Target: an esterase from Bacteroidota.

Target sequence: MLLCALLSGLFFYHKGAQRKSQRHSKEINLDMSFTAKYTVGIGDINYGGHLGNDKALIIFHDARIQFLNNFGLTELNIGESKGIIMVDAQIKYLGQVSLHDELEVDINIEVENTKKFVVNYLVKNAKTHKDVISGTTGMLCFDYTDQKVKQLPETFVNLFE

Starting minibinder sequence: MDFDMKMEEDGDNVQLFFKSPKKPLVIDAYLEDGNVHLLIPQAALKGKFKKEPKPVGGRLEVVFDANDEEEIEEMREYIIEIAEDFLQ

Co-folded model of the target and the binder:
Amino acid sequence: MLLCALLSGLFFYHKGAQRKSQRHSKEINLDMSFTAKYTVGIGDINYGGHLGNDKALIIFHDARIQFLNNFGLTELNIGESKGIIMVDAQIKYLGQVSLHDELEVDINIEVENTKKFVVNYLVKNAKTHKDVISGTTGMLCFDYTDQKVKQLPETFVNLFE
Amino acid sequence: MDFDMKMEEDGDNVQLFFKSPKKPLVIDAYLEDGNVHLLIPQAALKGKFKKEPKPVGGRLEVVFDANDEEEIEEMREYIIEIAEDFLQ
């Protein structure tokens, strides 16, 4: 393919300058932790002035997109042109969320099996530092072209060990 | 700087995977109308613009003329510079 030929020159630019194949002592630990930001808008607030119960999933989704994009991934392609779908969720409401609150969403990921990973969310008020929402989403690797669940790309799994 | 680099292709699209002990970086590339389009995370580009970037979701698009050998060489250098800086 022409694009692959144009990009294959990168391997010569990578120099291969290596002092040692092992740079780190005890174990290689990737810090994939990430904190997304979210501002509570009027569309998130119900008539009574409280966060709508259905809006936690929107906050999680927005944060998940921020997490993926920070590393160059999308929900449509986490490798091998395979995407993800959400198959379950858990939400715990820990505190009040008000209009215009600035939220910080801490994300970490746990690979559960060859086809599934879990995203963990902890939502805090940026000003008070209080936890307001926690939860999880279960995500399956999904090929949108043939509408089938697939194995997670090895390149994706390797990001977490 | 030590990082791993892997290319994964699917049709007219390529993903470039870079990984250091600290973190990964993924750059998408595709060829359209004689141009190479790179999609680079905003966090990785950080004002290293040789070309005016175009926002595409949470990423920035940078375009190079696939038929211009000098631009392709600049593209290769750019990708490596971005990866080296981000993966530290």
């Amino acid at each position: 393919m022409l694009l692959c030929a144009l990009l294959s020159g990168l391997f010569f630019y990578h120099k291969g300058a290596q002092r040692k194949s092992q740079r780190h002592s005890k174990e290689i630990n990737l810090d994939m932790s990430f904190t997304a930001k979210y501002t509570v808008g009027i569309g998130d607030i119900n008539y009574g002035g409280h966060l709508g119960n259905d809006k936690a999933l929107i906050i999680f989704h927005d944060a998940r997109i921020q997490f993926l994009n920070n590393f160059g991934l999308t929900e449509l392609n986490i490798g091998e042109s395979k995407g993800i779908i959400m198959v379950d969720a858990q939400i715990k409401y820990l505190g009040q969320v008000s209009l215009h609150d600035e939220l910080e969403v801490d994300i970490n990921i746990e690979v559960e099996n060859t086809k599934k990973f879990v995203v963990n969310y902890l939502v805090k008020n940026a000003k008070t530092h209080k936890d307001v929402i926690s939860g999880t989403t279960g995500m399956l690797c999904f090929d949108y072209t043939d509408q089938k669940v697939k194995q997670l790309p090895e390149t994706f799994v390797n990001l977490f060990e | 700087m030590d990082f791993d680099m892997k290319m994964e292709e699917d049709g007219d699209n390529v993903q470039l995977f870079f990984k250091s002990p600290k973190k990964p970086l993924v750059i998408d590339a595709y060829l359209e109308d004689g141009n190479v389009h790179l999609l680079i995370p905003q966090a990785a580009l950080k004002g290293k613009f040789k070309k005016e970037p175009k926002p595409v979701g949470g990423r920035l698009e940078v375009v190079f003329d696939a038929n211009d050998e000098e631009e392709i060489e600049e593209m290769r250098e750019y990708i490596i510079e971005i990866a080296e800086d981000f993966l530290q």

Nothing here was measured experimentally; all structures and binding outcomes are computational predictions.

## Design 1: V26Y

With V26Y, predicted binding improved. The starting binder, with valine at this site on strand 3, had no reliable placement on the target. In the mutant, Tyr26 lay against target Phe71, Gly72, Leu73 and Leu159, made a main-chain hydrogen bond with the backbone of Phe71, and hydrogen-bonded to target Thr155. Tyrosine probably suited this largely nonpolar patch because its ring covers more surface than valine and its hydroxyl can reach a polar neighbour. This design became the parent sequence.

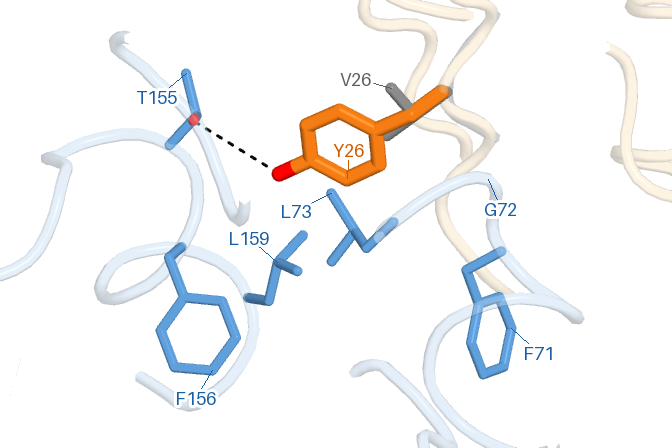
V26Y beside target Phe71, Gly72, Leu73, Thr155 and Leu159, with the old side chain gray, the new one orange and target residues blue. Only one of the repeated predictions is pictured each time, with dashes for its possible hydrogen bonds; a bond that most other predictions lack is treated as absent in the text.

## Design 2: E8H/A43S

Where E8H and A43S were made together, modelled affinity climbed sharply. On binder strand 1, Glu8 had hydrogen-bonded to the backbone of target Glu80, but had also brought like charges close together. His8 rested against Glu80 without that repulsion. In a binder loop, Ala43 had only grazed target Asn70, whereas Ser43 hydrogen-bonded to both its backbone and its side chain.

Elsewhere, binder Asp10 gained contact with target Ser81, while the hydrogen bonds from binder Lys19 to the target's Asn158 backbone and from binder Tyr26 to target Thr155 disappeared. Charge relief and the new polar contacts may both have helped, but neither mutation was tested alone. Both were carried into the parent sequence.

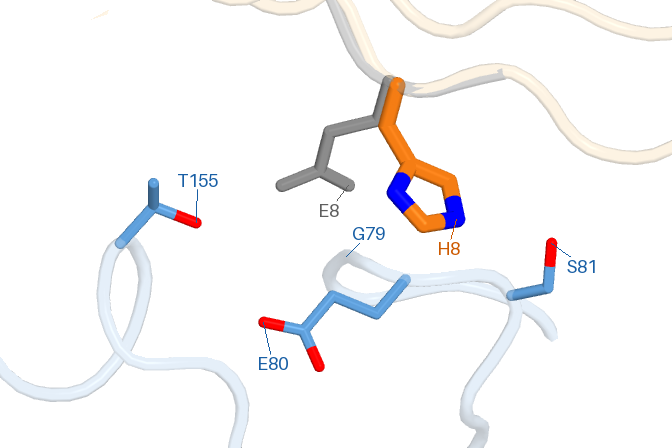
E8H with target Gly79, Glu80, Ser81 and Thr155.

## Design 3: R76N

R76N was predicted to be a roughly neutral change. On binder helix 1, Arg76 had hydrogen-bonded to the backbone of target Leu6 and lain along target Gly9, Leu10 and Tyr13. The shorter Asn76 kept all of this except the Tyr13 contact, suggesting that arginine's charge and full reach were dispensable. The mutation was not adopted.

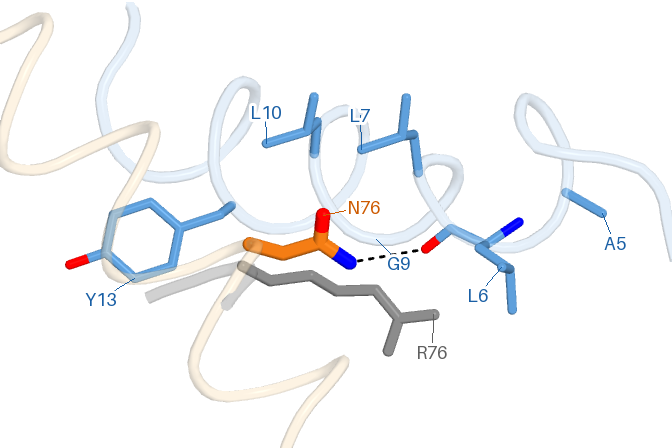
R76N near target Leu6, Gly9, Leu10 and Tyr13.

## Design 4: D12A/R76W

The D12A/R76W form was predicted to grip the target far less tightly than the parent sequence. Binder loop residue Asp12 had only brushed target Leu3, while binder Arg76 had sat against the target helix from Leu6 to Tyr13. The mutant had no dependable bound position. A rigid, bulky tryptophan may have fitted poorly where arginine and asparagine were tolerated, although D12A could also have been responsible. Both were dropped.

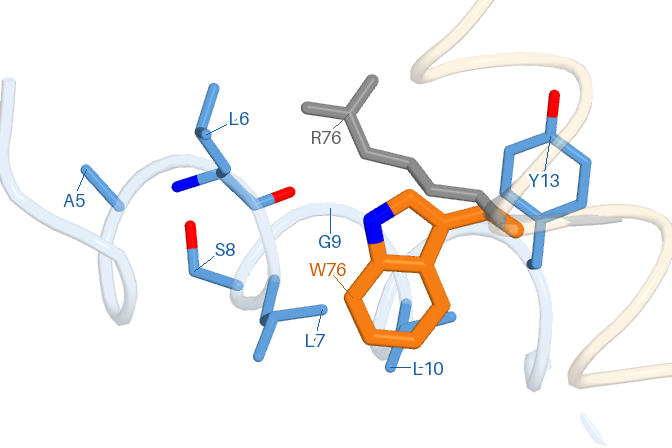
R76W laid onto the parent's pose, near target Leu6, Gly9, Leu10 and Tyr13.

## Design 5: Q15N

The computed consequence of Q15N for complex formation was a large loss. Gln15, on binder strand 2, had made only light contact with target Leu73, Asn77, Gly79 and Glu80, yet with Asn15 the binder could not be placed reliably. Asparagine keeps the amide but is one methylene shorter, so the reach of that polar group may have mattered. The parent sequence stayed unchanged.

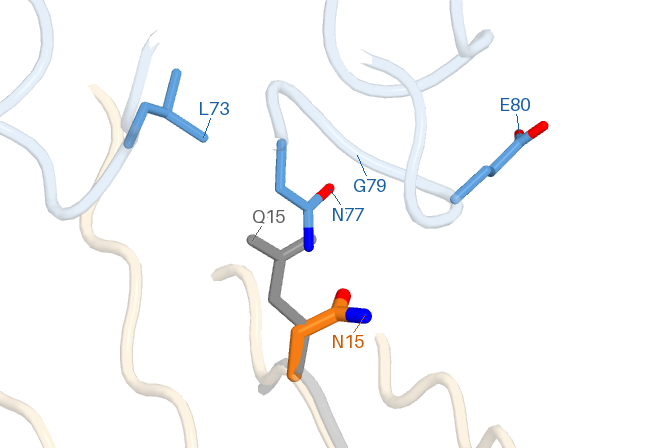
Q15N overlaid on the parent's pose, with target Leu73, Asn77, Gly79 and Glu80.

## Design 6: F17W

In the case of F17W, predicted binding suffered badly. Phe17, on binder strand 2, had nestled against target Thr155 and Leu159, and with Trp17 no convincing complex emerged. Both side chains are aromatic, which pointed to size or shape as the problem: the larger indole may not have fitted against this target helix. Phe17 was retained.

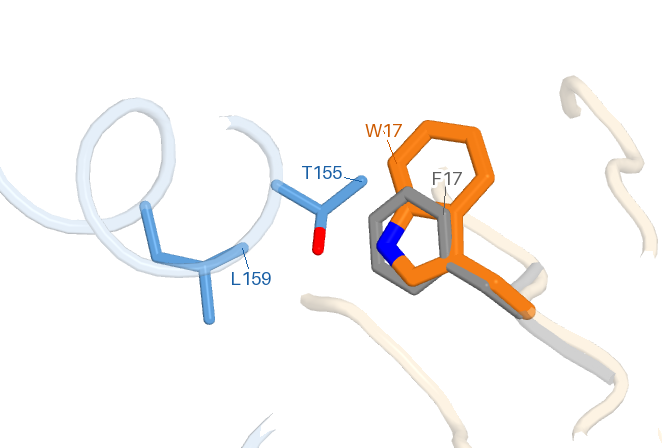
F17W superimposed on the parent's pose, beside target Thr155 and Leu159.

## Design 7: Q15I

When Q15I was introduced, modelled affinity fell steeply. The glancing contacts of binder Gln15 with the target loop from Leu73 to Glu80 gave way to an uncertain placement of the whole binder. Isoleucine is branched near the backbone and has no amide, so it may have been a poor match for the loop's polar residues. It was not carried forward.

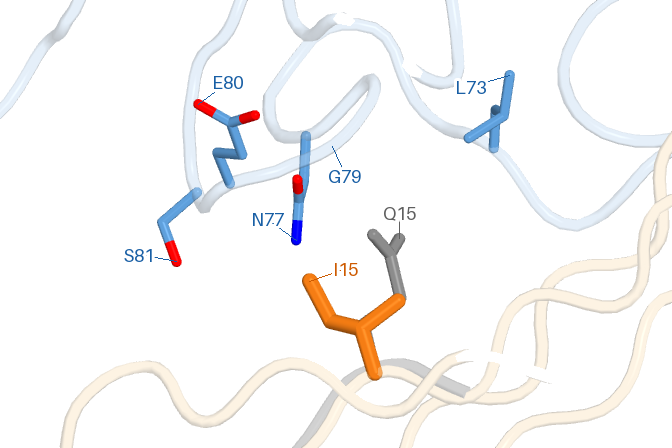
Q15I laid onto the parent's pose, with target Leu73, Asn77, Gly79, Glu80 and Ser81.

## Design 8: K6E/I79E

K6E/I79E came out of the prediction as probably a much worse binder. Lys6, on binder strand 1, had skimmed target Thr155, and Ile79, on binder helix 1, had rested on target Leu10. With glutamate at both sites, no trustworthy pose was found. Placing a carboxylate against leucine was a plausible cost, but it could not be separated from the charge reversal at position 6. Neither mutation was kept.

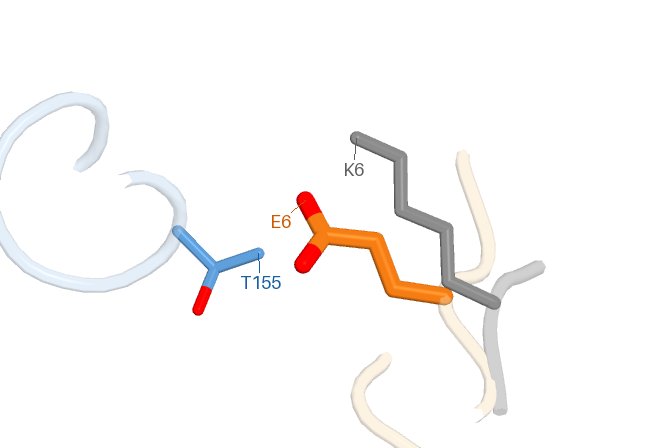
K6E overlaid on the parent's pose, next to target Thr155.

## Design 9: Q15T

The Q15T form was expected to hold the target much less tightly. Binder Gln15 had lightly touched target Leu73, Asn77, Gly79 and Glu80; Thr15 left the binding mode unresolved. Threonine is polar and generally comfortable in strands, so those properties seemed insufficient. Like asparagine and isoleucine, it could not present an amide at glutamine's distance, though such faint contacts did not fully explain the losses. Gln15 stayed.

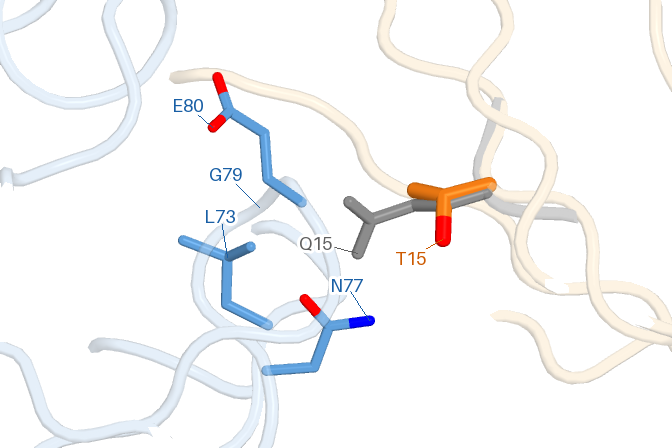
Q15T superimposed on the parent's pose, near target Leu73, Asn77, Gly79 and Glu80.

## Design 10: E9Q/R59F

For E9Q/R59F, the predicted effect on complex formation was a heavy loss. Glu9, on binder strand 1, had leaned on target Cys4. Arg59, on binder strand 6, had contacted target Gly72 and hydrogen-bonded to its backbone. The mutant had no well-defined pose. A phenylalanine side chain cannot donate such a bond, which offered one explanation, but removing the charge at position 9 may also have contributed. Both mutations were discarded.

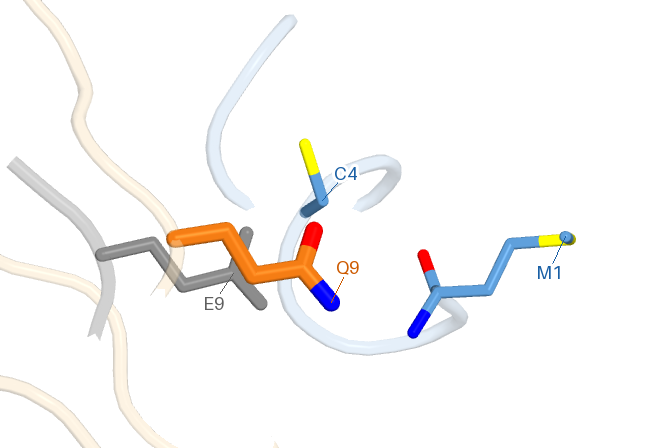
E9Q with target Met1 and Cys4.

## Design 11: K19A

With K19A, computed binding suffered greatly. Lys19, on binder strand 2, had lain against target Leu30, whereas Ala19 made no persistent contact with the target. Lysine offers a long, flexible hydrocarbon stem and a charged tip, and trimming it to a methyl group removed both; either might have mattered. The parent sequence kept Lys19.

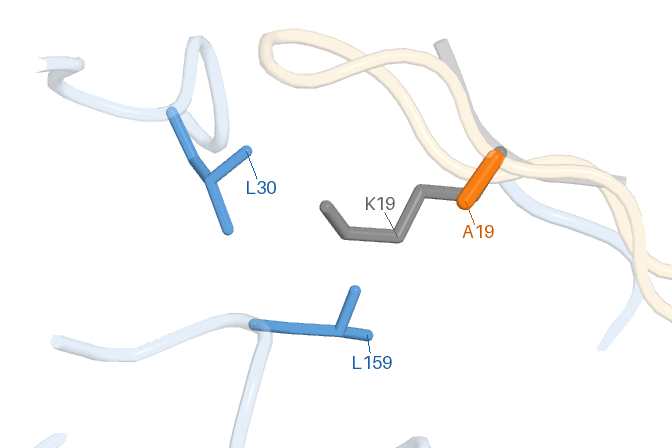
K19A beside target Leu30 and Leu159.

## Design 12: K19S

Where K19S was made, predicted affinity dropped sharply. Binder Ser19 did not preserve the lysine's contact with target Leu30 or find another lasting partner, and binder Pro21 also came away from target Ile28. A small polar side chain appeared to be no substitute for lysine, and its effect seemed to spread along this edge of the interface. The mutation was set aside.

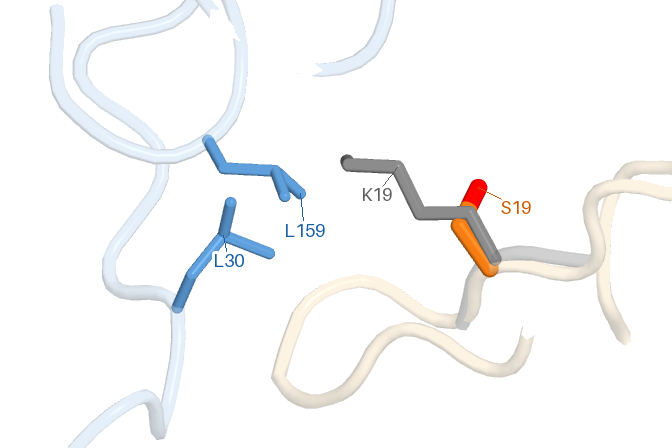
K19S near target Leu30 and Leu159.

## Design 13: K19Y

K19Y was modelled as a far weaker binder. The parent's Lys19 had reached target Leu30, but with Tyr19 the complex had no credible arrangement. Since small residues had also fared poorly, bulk alone did not seem to be the missing property; a rigid ring reproduces neither lysine's flexibility nor its charge. The parent sequence was retained.

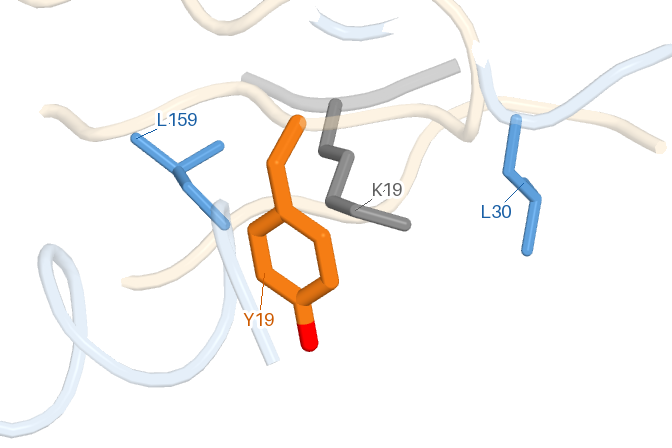
K19Y with target Leu30 and Leu159.

## Design 14: K19I/K22Q

The K19I/K22Q form had a much looser predicted grip on the target. Binder Ile19 contacted target Ile28 in place of Leu30. In the adjoining binder loop, Lys22 had shared a backbone-to-backbone hydrogen bond with target Asp31, whereas Gln22 merely brushed target Leu30 and Asp31. Binder Asp10 also lost contact with target Ser81. The new hydrophobic contact apparently did not compensate, though the share of each mutation remained unknown. Neither was adopted.

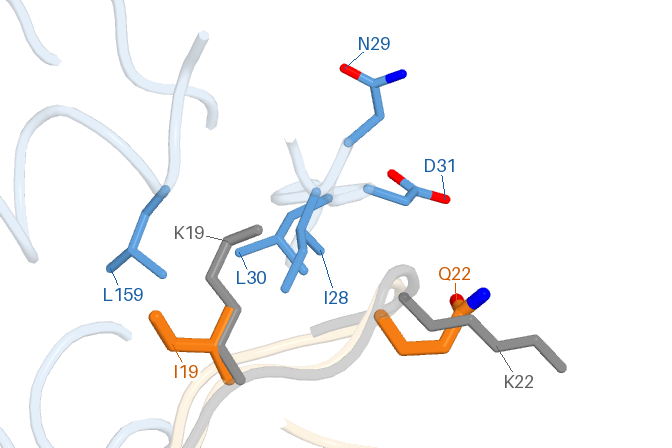
K19I/K22Q alongside target Ile28, Asn29, Leu30 and Asp31.

## Design 15: F86W

F86W made little difference to computed complex formation. Phe86, on binder helix 1, had rested against target Phe71, while Trp86 only grazed target Asn70. Binder Lys19 lost its contact with target Leu30, and binder Ser43 lost its bond to the Asn70 backbone. These losses did not explain the neutral result, and they suggested that the value of Lys19 went beyond touching Leu30. Phe86 remained in the parent sequence.

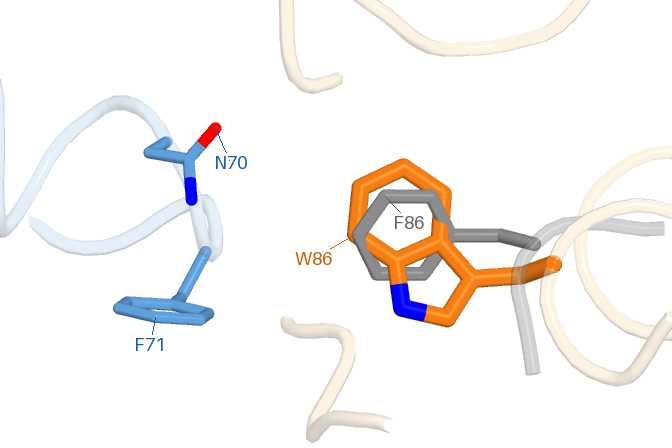
F86W next to target Asn70 and Phe71.

## Design 16: E73F

As for E73F, predicted binding was essentially unaffected. Glu73, on binder helix 1, had touched and hydrogen-bonded to target Tyr13. Phe73 formed no sustained target contact, so no aromatic pairing replaced that bond. The original interaction was probably worth little, as often happens when water can supply equivalent hydrogen bonds. The mutation was not taken forward.

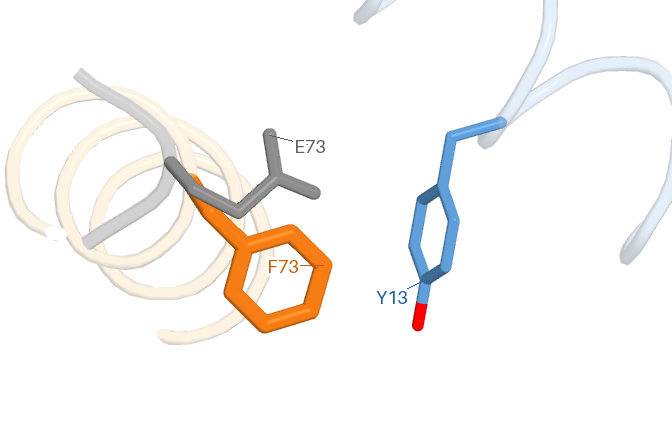
E73F with target Tyr13.

## Design 17: Q15L/L16A

Once Q15L/L16A was introduced, modelled affinity fell a long way. On binder strand 2, Gln15 had skirted the target loop from Leu73 to Glu80, and Leu16 had packed against target Leu10. The mutant could not be positioned with confidence. Alanine removed hydrophobic surface at position 16, but every earlier replacement of Gln15 had been costly alone, so Q15L might have sufficed. Both were rejected.

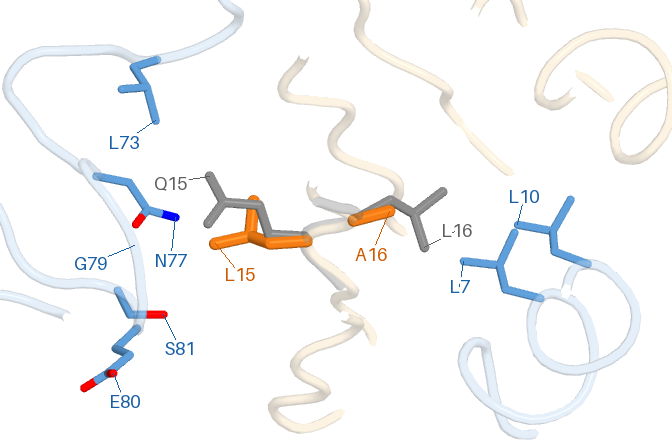
Q15L/L16A laid onto the parent's pose, with target Leu7, Leu10, Leu73, Asn77 and Glu80.

## Design 18: K22Y

K22Y was predicted to give a better binder than the parent sequence. In the binder loop, Tyr22 kept the main-chain hydrogen bond that Lys22 had made with the backbone of target Asp31. Elsewhere, binder Tyr26 regained its hydrogen bond to target Thr155. The new ring had no evident target contact of its own, so the benefit may have been indirect, perhaps through a small shift in how the loop and neighbouring strand were seated. K22Y was kept.

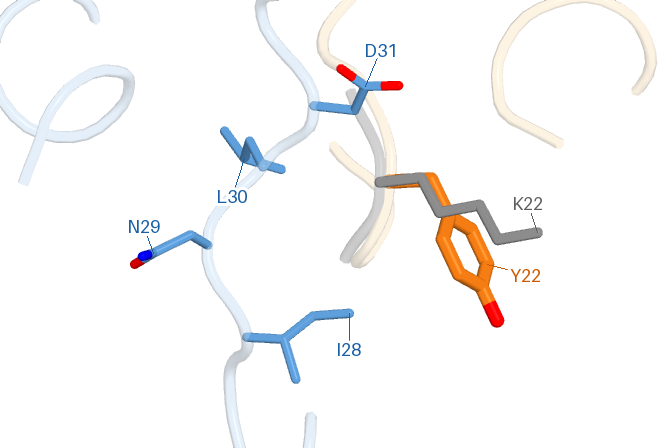
K22Y beside target Ile28, Asn29, Leu30 and Asp31.

## Final sequence and interface

The best design overall was E8H/K22Y/V26Y/A43S. It had a confidently modelled interface and was predicted to bind far better than the starting minibinder.

Final sequence: MDFDMKMHEDGDNVQLFFKSPYKPLYIDAYLEDGNVHLLIPQSALKGKFKKEPKPVGGRLEVVFDANDEEEIEEMREYIIEIAEDFLQ

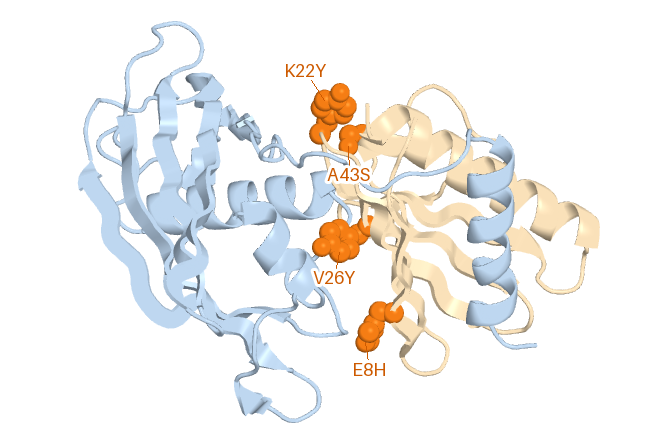
The whole final complex, with the target pale blue, the binder pale orange and side chains that differ from the start as orange spheres.

The predictions favored nonpolar coverage of the target's N-terminal helix. Binder Met5, Met7, Val14, Leu16, Leu31, Val36, Ile72, Met75, Ile79 and Ile80 together covered target Leu3, Leu6, Leu7, Leu10 and Phe11, although none was mutated alone. At the target patch around Phe71, Thr155 and Leu159, they favored tyrosine at binder position 26 and phenylalanine over tryptophan at 17, with binder Pro24 adding contact.

Around these patches, the favored binder had histidine at 8 facing target Glu80 and a small hydrogen-bonding serine at 43 facing target Asn70, a combination tested only as a pair. It also had glutamine at 15, lysine at 19, tyrosine at 22 with its backbone bonded to target Asp31, and arginine at 59 reaching the backbone of target Gly72.

The predictions argued against replacing binder Gln15 or Lys19, however modest their contacts looked, and against enlarging Phe17. Less certainly, because the evidence came from paired mutations, they disfavored acidic side chains facing target Glu80 or Leu10, tryptophan at binder position 76 and phenylalanine at 59. The binder helix tolerated E73F, R76N and F86W individually, with no predicted gain.